# Antibody Fv variants against a bacterial DUF4387 domain-containing protein

The target is a bacterial DUF4387 domain-containing protein: MRTVPLTELAAVIRSKNAGPYELTLDIIFKREADYLFLKEAGFFTRELFARLYGIAPDQVLNVVYFDPAAAVKATLVRPLVSGALGDTDIYGAQQHAPLLALQVPSPGSGS

The starting Fv, numbered sequentially along each chain: VH: QVQLVQSGAEVKKPGASVKVSCKASGYDFAYEVMHWVRQAPGQGLEWMGYIFLLLGKTKYNEKFKGKATMTSDTSASTAYMELSSLRSDDTAVYYCARQRGIGSAFDYWGQGTTVTVSS VL: DIVMTQSPSTLSASVGDRVTITCKASQSVKKKFAWYQQKPGKAPKLLISDATTLQSGVPSRFSGSGSGTEFTLTISSLQPDDFATYFCQQNLNGRSTFGQGTKLEIK

Predicted structure:
């Protein structure tokens, strides 16, 4: 099974603060087939997001496969409080950077 | 506050078309899903379809394919539903309703738009 | 294709009664299930999401239970304001269907 960058399959990868301690991540796929393949595989898990963000799995509050939009949505407890001195992204809009390097399984060559 | 405000009541003749609007406020319109639901007089709720507003991606109940066309104008935070070739049995109240990306329920509904088709 | 069947279609009860409404799905919808209340001339109002989660502002006398194919809405002590029609809904994958409704009438 080959992998591809998530950025090749996603139409949108974004982040947004959902309050002072919560971060929402949206991954919206270009093609429904790619979304359904990754959903069937269960690729996006609490453990995956925990590893990517350096937090405990119970600090990943939910991971949702949102079929109407072909989207994966996750809500995390943030490592930094929004607006804190060390947080240069006041609205959380650029905290999706860990997702930009993620490799995902591809269905097109042997899955 | 989340609010969905629909266009006013319409009276149409058979064969005409109608375009109902649903203007949203108080949330990130583009990243959520808008559903349309029909209720004929004295009847239950009937799901018509949805539109994912950011990408304009639609799914229709097969019953309404070719009858209903759902569109959006993200810059105006407005969803539209157009009904074509109206018949008397299209007389109903039409609702828009929001589904959040983290849930399955329709948490906010428009007030409804009554469409009356009579000769 | 998922058919939602409510029972009963009409229910007569007195203020103070405990009432239950059931909804059966033709196949599993897991917990992608909701209950709505609708009063004449008004839009439906969400009562219960995800089968069991009470919506903010909804009185605690309302409760939901179930998963999979069978779901129940319970009103523990009926009040005059609860006279309405109740709808169940599945939304497993965005292609939603509603039950036919239960009209709750005060005896």

All structures and binding effects here are computed predictions that only experiments could confirm.

## Heavy Y50→F

Heavy Y50, in CDR-H2, rests against target loop residue P68. Y50→F is predicted to leave the Fv's hold looser than that of the starting design, which remains the current lead. The mutant has no reliably modelled pose. Only the hydroxyl is removed, so it probably matters, although the P68 contact does not explain how.

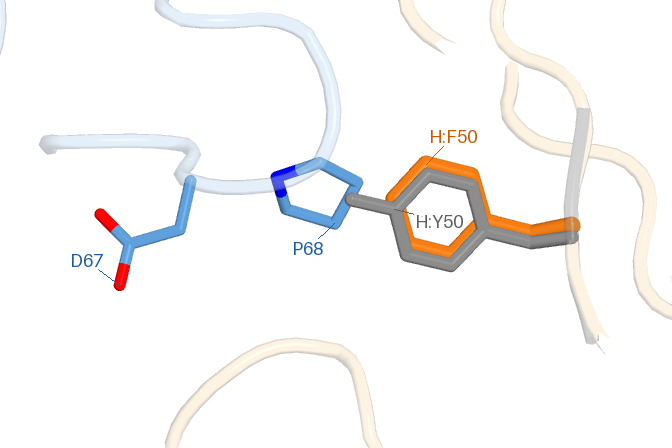
Heavy Y50→F overlaid on the lead's pose, with the old side chain gray, the new one orange, and target D67 and P68 blue. In every panel, a dashed line is a polar contact in that particular model; the text counts only contacts that most of the models share.

## Heavy Y50→V

The same ring on target P68 gives way to a short, branched side chain. Against the current lead, predicted binding is weaker. The Fv's placement becomes uncertain, and valine may be too short to cover the proline as tyrosine does.

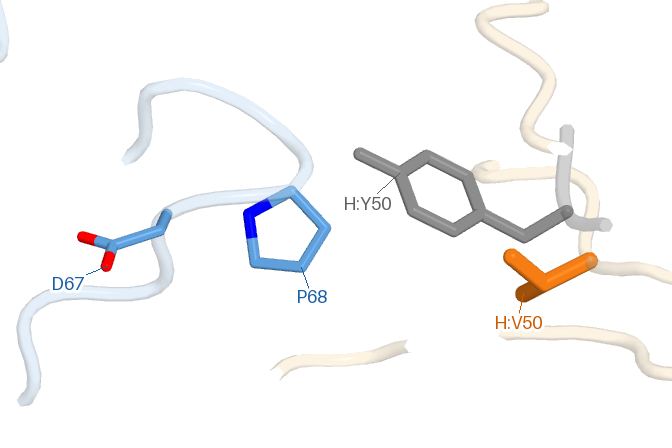
Heavy Y50→V beside target D67 and P68.

## Heavy I102→F and S104→T

In CDR-H3, heavy I102 grazes target N62, V64 and K73, while heavy S104 makes no lasting contact. The pair of changes is computed to be favorable for binding, and this mutant becomes the current lead.

Heavy F102 lies against target strand residues V64, F66, A71, V72 and K73, whereas heavy T104 still has no steady partner. Elsewhere, heavy L55 meets target A11, heavy K57 hydrogen-bonds to the backbone of target K30, and heavy D28 loses its salt bridges to target R14 and K16. A broad ring plausibly covers the largely nonpolar strand surface better, but this mutant alone cannot separate the two changes.

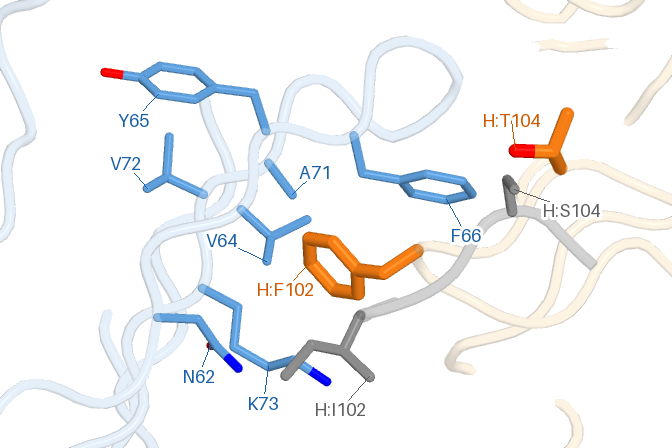
Heavy I102→F and S104→T with target V64, F66, A71, V72 and K73.

## Light N93→W

Light N93, in CDR-L3, brushes target D67 and P68. N93→W loosens the modelled hold relative to the current lead. Tryptophan only skims those residues and target K39, and heavy L55 loses contact with target A11. The added bulk apparently finds little to bury itself against.

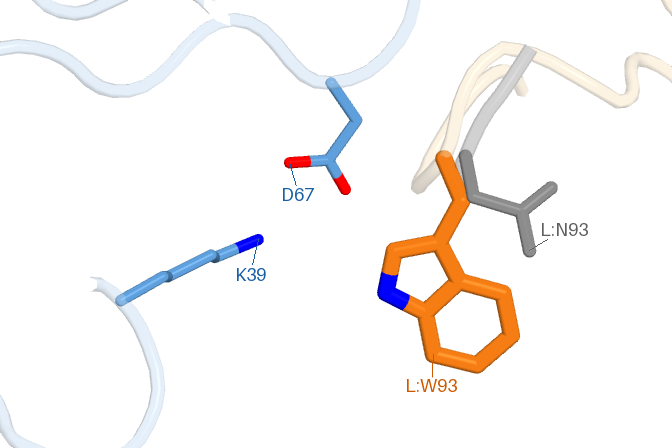
Light N93→W near target K39 and D67.

## Heavy Y50→W

A larger aromatic replaces the tyrosine on target P68. Binding is predicted to be far weaker than the current lead's. No dependable pose emerges, so crowding by the indole is only a possible explanation.

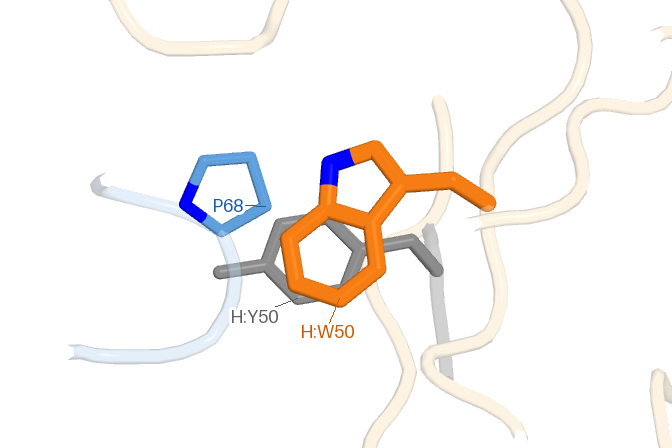
Heavy Y50→W beside target P68.

## Heavy G103→N

Heavy G103, in CDR-H3, makes glancing contact with target F66. G103→N is computed to be strongly unfavorable for binding. The complex cannot be modelled with confidence. Glycine may allow a backbone shape or close approach that positions neighboring heavy F102 and that asparagine cannot match.

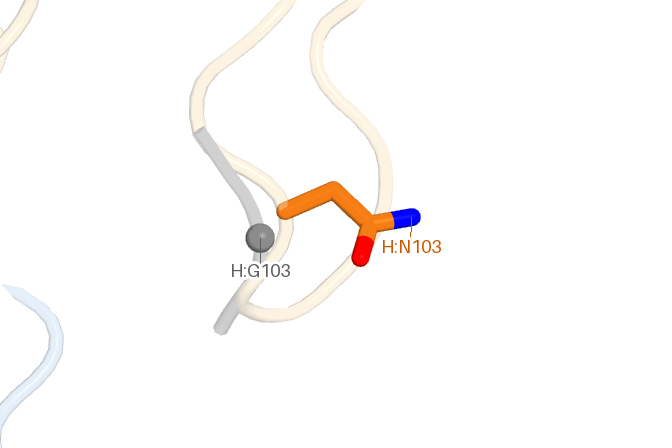
Heavy G103→N, with no target residue near enough to be drawn.

## Heavy F102→I

Heavy F102, spanning target V64, F66, A71, V72 and K73, returns to isoleucine while heavy T104 stays. The predicted hold is far looser than the current lead's, and the pose is uncertain. This isolates position 102: threonine at 104 does not sustain the earlier gain, which points to the phenyl ring as its main source.

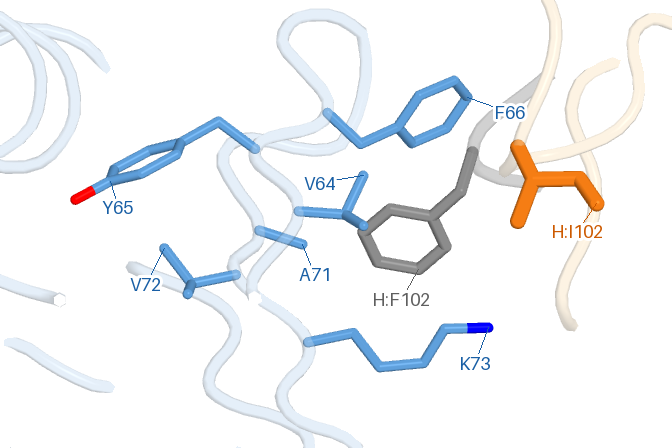
Heavy F102→I overlaid on the lead's pose, near target V64, F66, A71, V72 and K73.

## Heavy K57→F

Heavy K57, in CDR-H2, hydrogen-bonds to the backbone of target F29 and K30. With K57→F, predicted binding is far stronger than the current lead's, and the change is carried forward.

The ring settles against target R31, E32, A69 and A70, while heavy L55 leaves target A11. Covering the alanines and the aliphatic parts of the charged residues is probably worth more than lysine's hydrogen bonds, for which water competes.

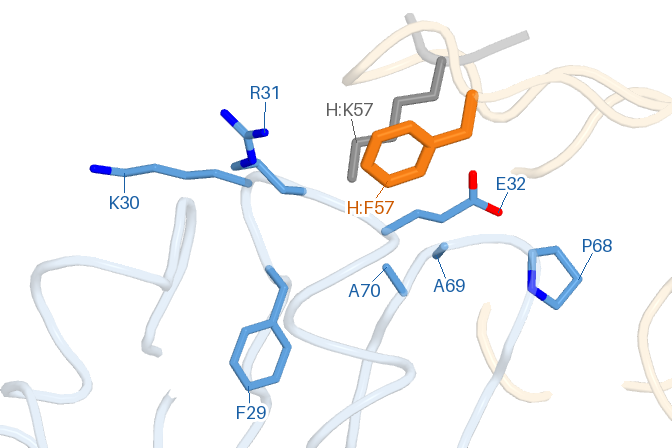
Heavy K57→F among target F29, K30, R31, E32, A69 and A70.

## Heavy F57→Y

This change adds a hydroxyl to the ring lying on target R31, E32, A69 and A70. It is predicted to be unfavorable for binding, so the current lead keeps phenylalanine.

Tyrosine retains that packing and adds hydrogen bonds to the backbone of target F29, K30 and R31, so the contacts alone do not explain the loss. Stripping water from the hydroxyl may cost more than those bonds return.

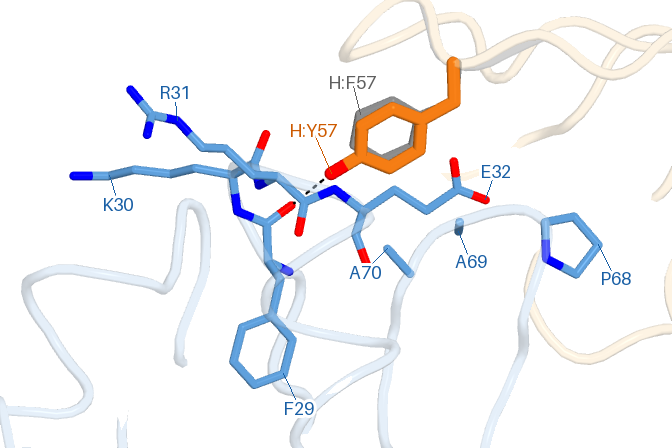
Heavy F57→Y among target F29, K30, R31, E32, A69 and A70.

## Heavy Y50→L

Leucine takes the place of the tyrosine against target P68. The Fv is expected to hold far more loosely than the current lead. With no trustworthy pose the reason is tentative, but the variants here together suggest that nonpolar character is insufficient and that tyrosine's shape and hydroxyl both count.

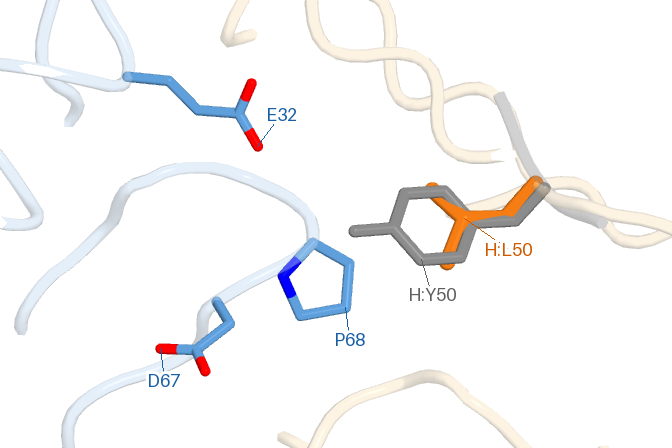
Heavy Y50→L overlaid on the lead's pose, near target E32, D67 and P68.

## Heavy F52→I and light G94→E

Heavy F52, in CDR-H2, sits on target I28 and A69, and light G94, in CDR-L3, just reaches target P68. Compared with the current lead, modelled binding is far weaker. The mutant's contacts cannot be assigned reliably. Losing the ring could be responsible, as could placing a carboxylate near target D67.

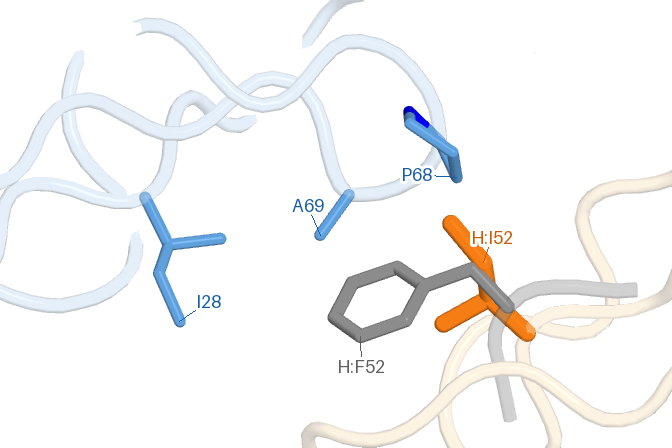
Heavy F52→I overlaid on the lead's pose, near target I28, P68 and A69.

## Heavy F102→E and light G94→Y

Heavy F102 covers target V64, F66, A71, V72 and K73, while light G94 grazes target P68. Together the changes are predicted to be highly unfavorable for binding, and no clear pose results. Glutamate probably suits the nonpolar patch poorly, though crowding by the light-chain tyrosine may also contribute.

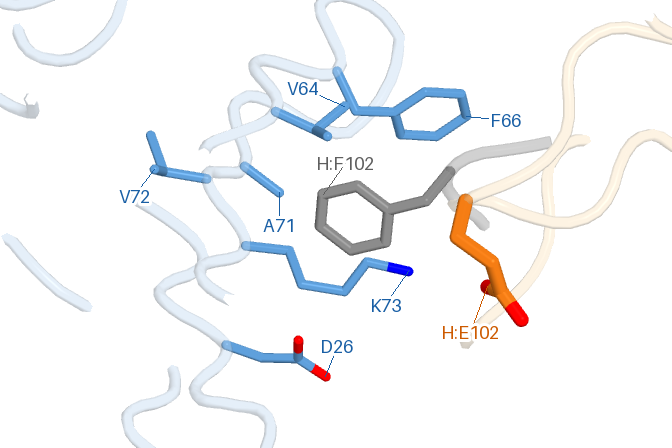
Heavy F102→E overlaid on the lead's pose, near target D26, V64, F66, A71, V72 and K73.

## Heavy G101→L

Heavy G101, in CDR-H3, has only marginal contact with target F66. G101→L makes the predicted hold far tighter than the current lead's, and this mutant takes over as lead.

Leucine presses against target F66, and heavy L55 regains target A11. The new side chain likely fills space that glycine leaves empty beside the aromatic ring, and it may also make the loop less flexible.

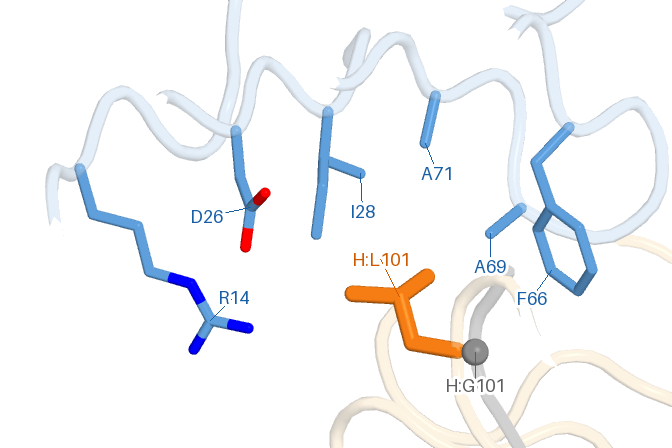
Heavy G101→L with target R14, D26, I28, F66, A69 and A71.

## Heavy L55→P

Heavy L55, in CDR-H2, lies against target A11 and K30. Computed binding is weaker for L55→P than for the current lead. Proline keeps target K30 but loses A11, while heavy Y31 picks up target V12. The shorter reach or constrained backbone of proline seems to outweigh that new contact.

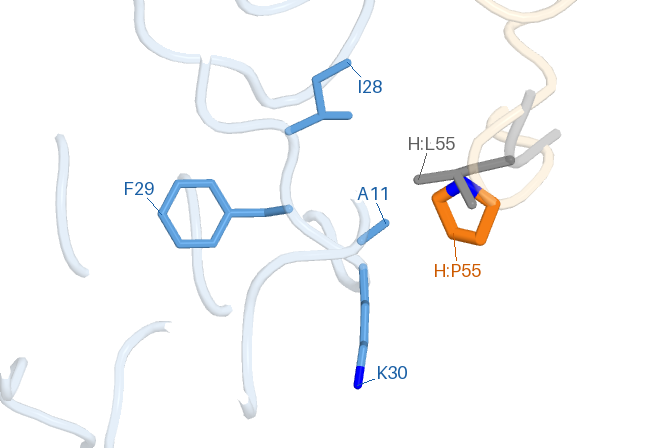
Heavy L55→P near target A11, I28, F29 and K30.

## Heavy F102→D

In the current lead, heavy F102 contacts target D26, F66, A71, V72 and K73. F102→D is predicted to be very unfavorable for binding. Aspartate retains only a faint contact with target K73. The nearby positive charge apparently cannot compensate for the lost packing, and target D26 may repel the carboxylate.

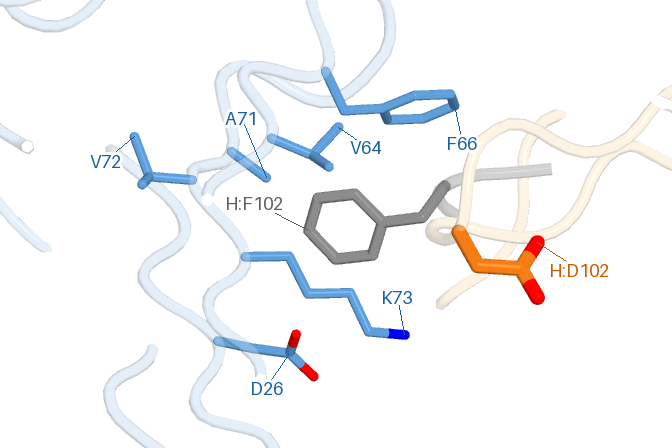
Heavy F102→D with target D26, F66, A71, V72 and K73.

## Heavy F52→L and F102→R

Heavy F52 rests on target I28 and A69, and heavy F102 on the strand patch around target F66 and K73. Replacing both leaves the expected hold far looser than the current lead's. The Fv cannot be placed with confidence. Leucine lacks a flat aromatic face and arginine brings positive charge toward target K73, but the share of each in the loss is unknown.

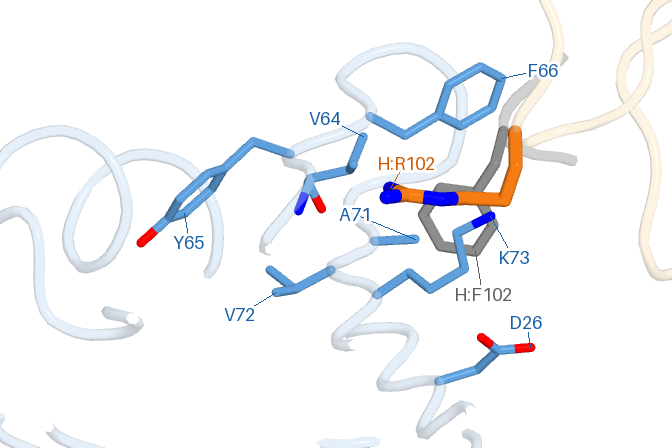
Heavy F102→R overlaid on the lead's pose, near target D26, F66, A71, V72 and K73.

## Heavy R100→V

Heavy R100, in CDR-H3, only skims target F66. With R100→V, predicted binding is about equivalent to that of the current lead, which keeps arginine. Valine touches the same residue just as lightly, suggesting that this side chain contributes little to the interface.

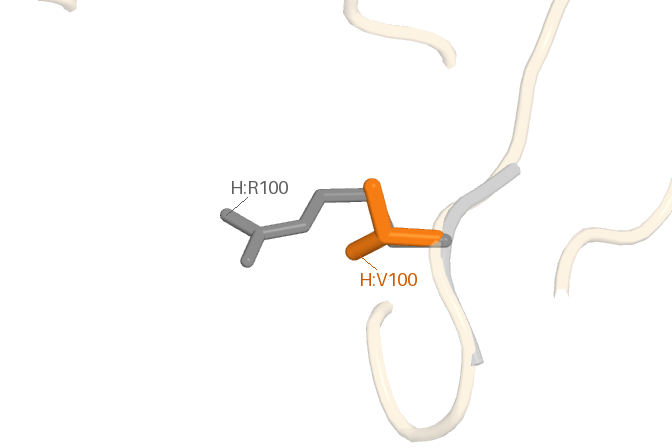
Heavy R100→V, with no target residue near enough to be drawn.

## The design with heavy K57→F, G101→L, I102→F and S104→T

The best design overall has a confidently modelled interface and is predicted to bind far more strongly than the start: VH: QVQLVQSGAEVKKPGASVKVSCKASGYDFAYEVMHWVRQAPGQGLEWMGYIFLLLGFTKYNEKFKGKATMTSDTSASTAYMELSSLRSDDTAVYYCARQRLFGTAFDYWGQGTTVTVSS VL: DIVMTQSPSTLSASVGDRVTITCKASQSVKKKFAWYQQKPGKAPKLLISDATTLQSGVPSRFSGSGSGTEFTLTISSLQPDDFATYFCQQNLNGRSTFGQGTKLEIK

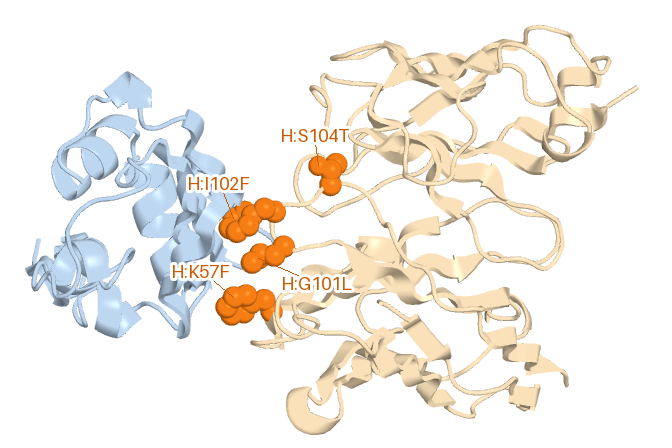
The final complex, with the target pale blue, the Fv pale orange, and heavy F57, L101, F102 and T104 as orange spheres.

## What this target wants from a binder

The predictions favor aromatic and aliphatic heavy-chain packing centered on target F66, the loop that follows it and the adjoining strands. In CDR-H3, they favor leucine at heavy 101 against target F66, phenylalanine at heavy 102 across target D26, F66 and A71 to K73, and glycine at heavy 103. Heavy 100 accepts either arginine or valine, and heavy T104 has no demonstrated benefit of its own.

In CDR-H2, the preferred residues are tyrosine at heavy 50 on target P68, leucine at heavy 55 on target A11 and K30, and phenylalanine at heavy 57 over target K30 to E32, A69 and A70. Heavy F52, on target I28 and A69, looks worth keeping, although it is only ever replaced alongside another change. Heavy Y31, V33 and Q99 complete the packing on target I28, F66 and P68 and remain untested.

The predictions argue against isoleucine or a charged residue at heavy 102, replacing heavy Y50, asparagine at heavy 103, proline at heavy 55 and a ring hydroxyl at heavy 57. No mutant with a larger residue at light 93 or 94 improves on its lead. The starting salt bridges are absent from the final model, so well-fitted nonpolar contact appears to matter more here than charge pairing or extra hydrogen bonds.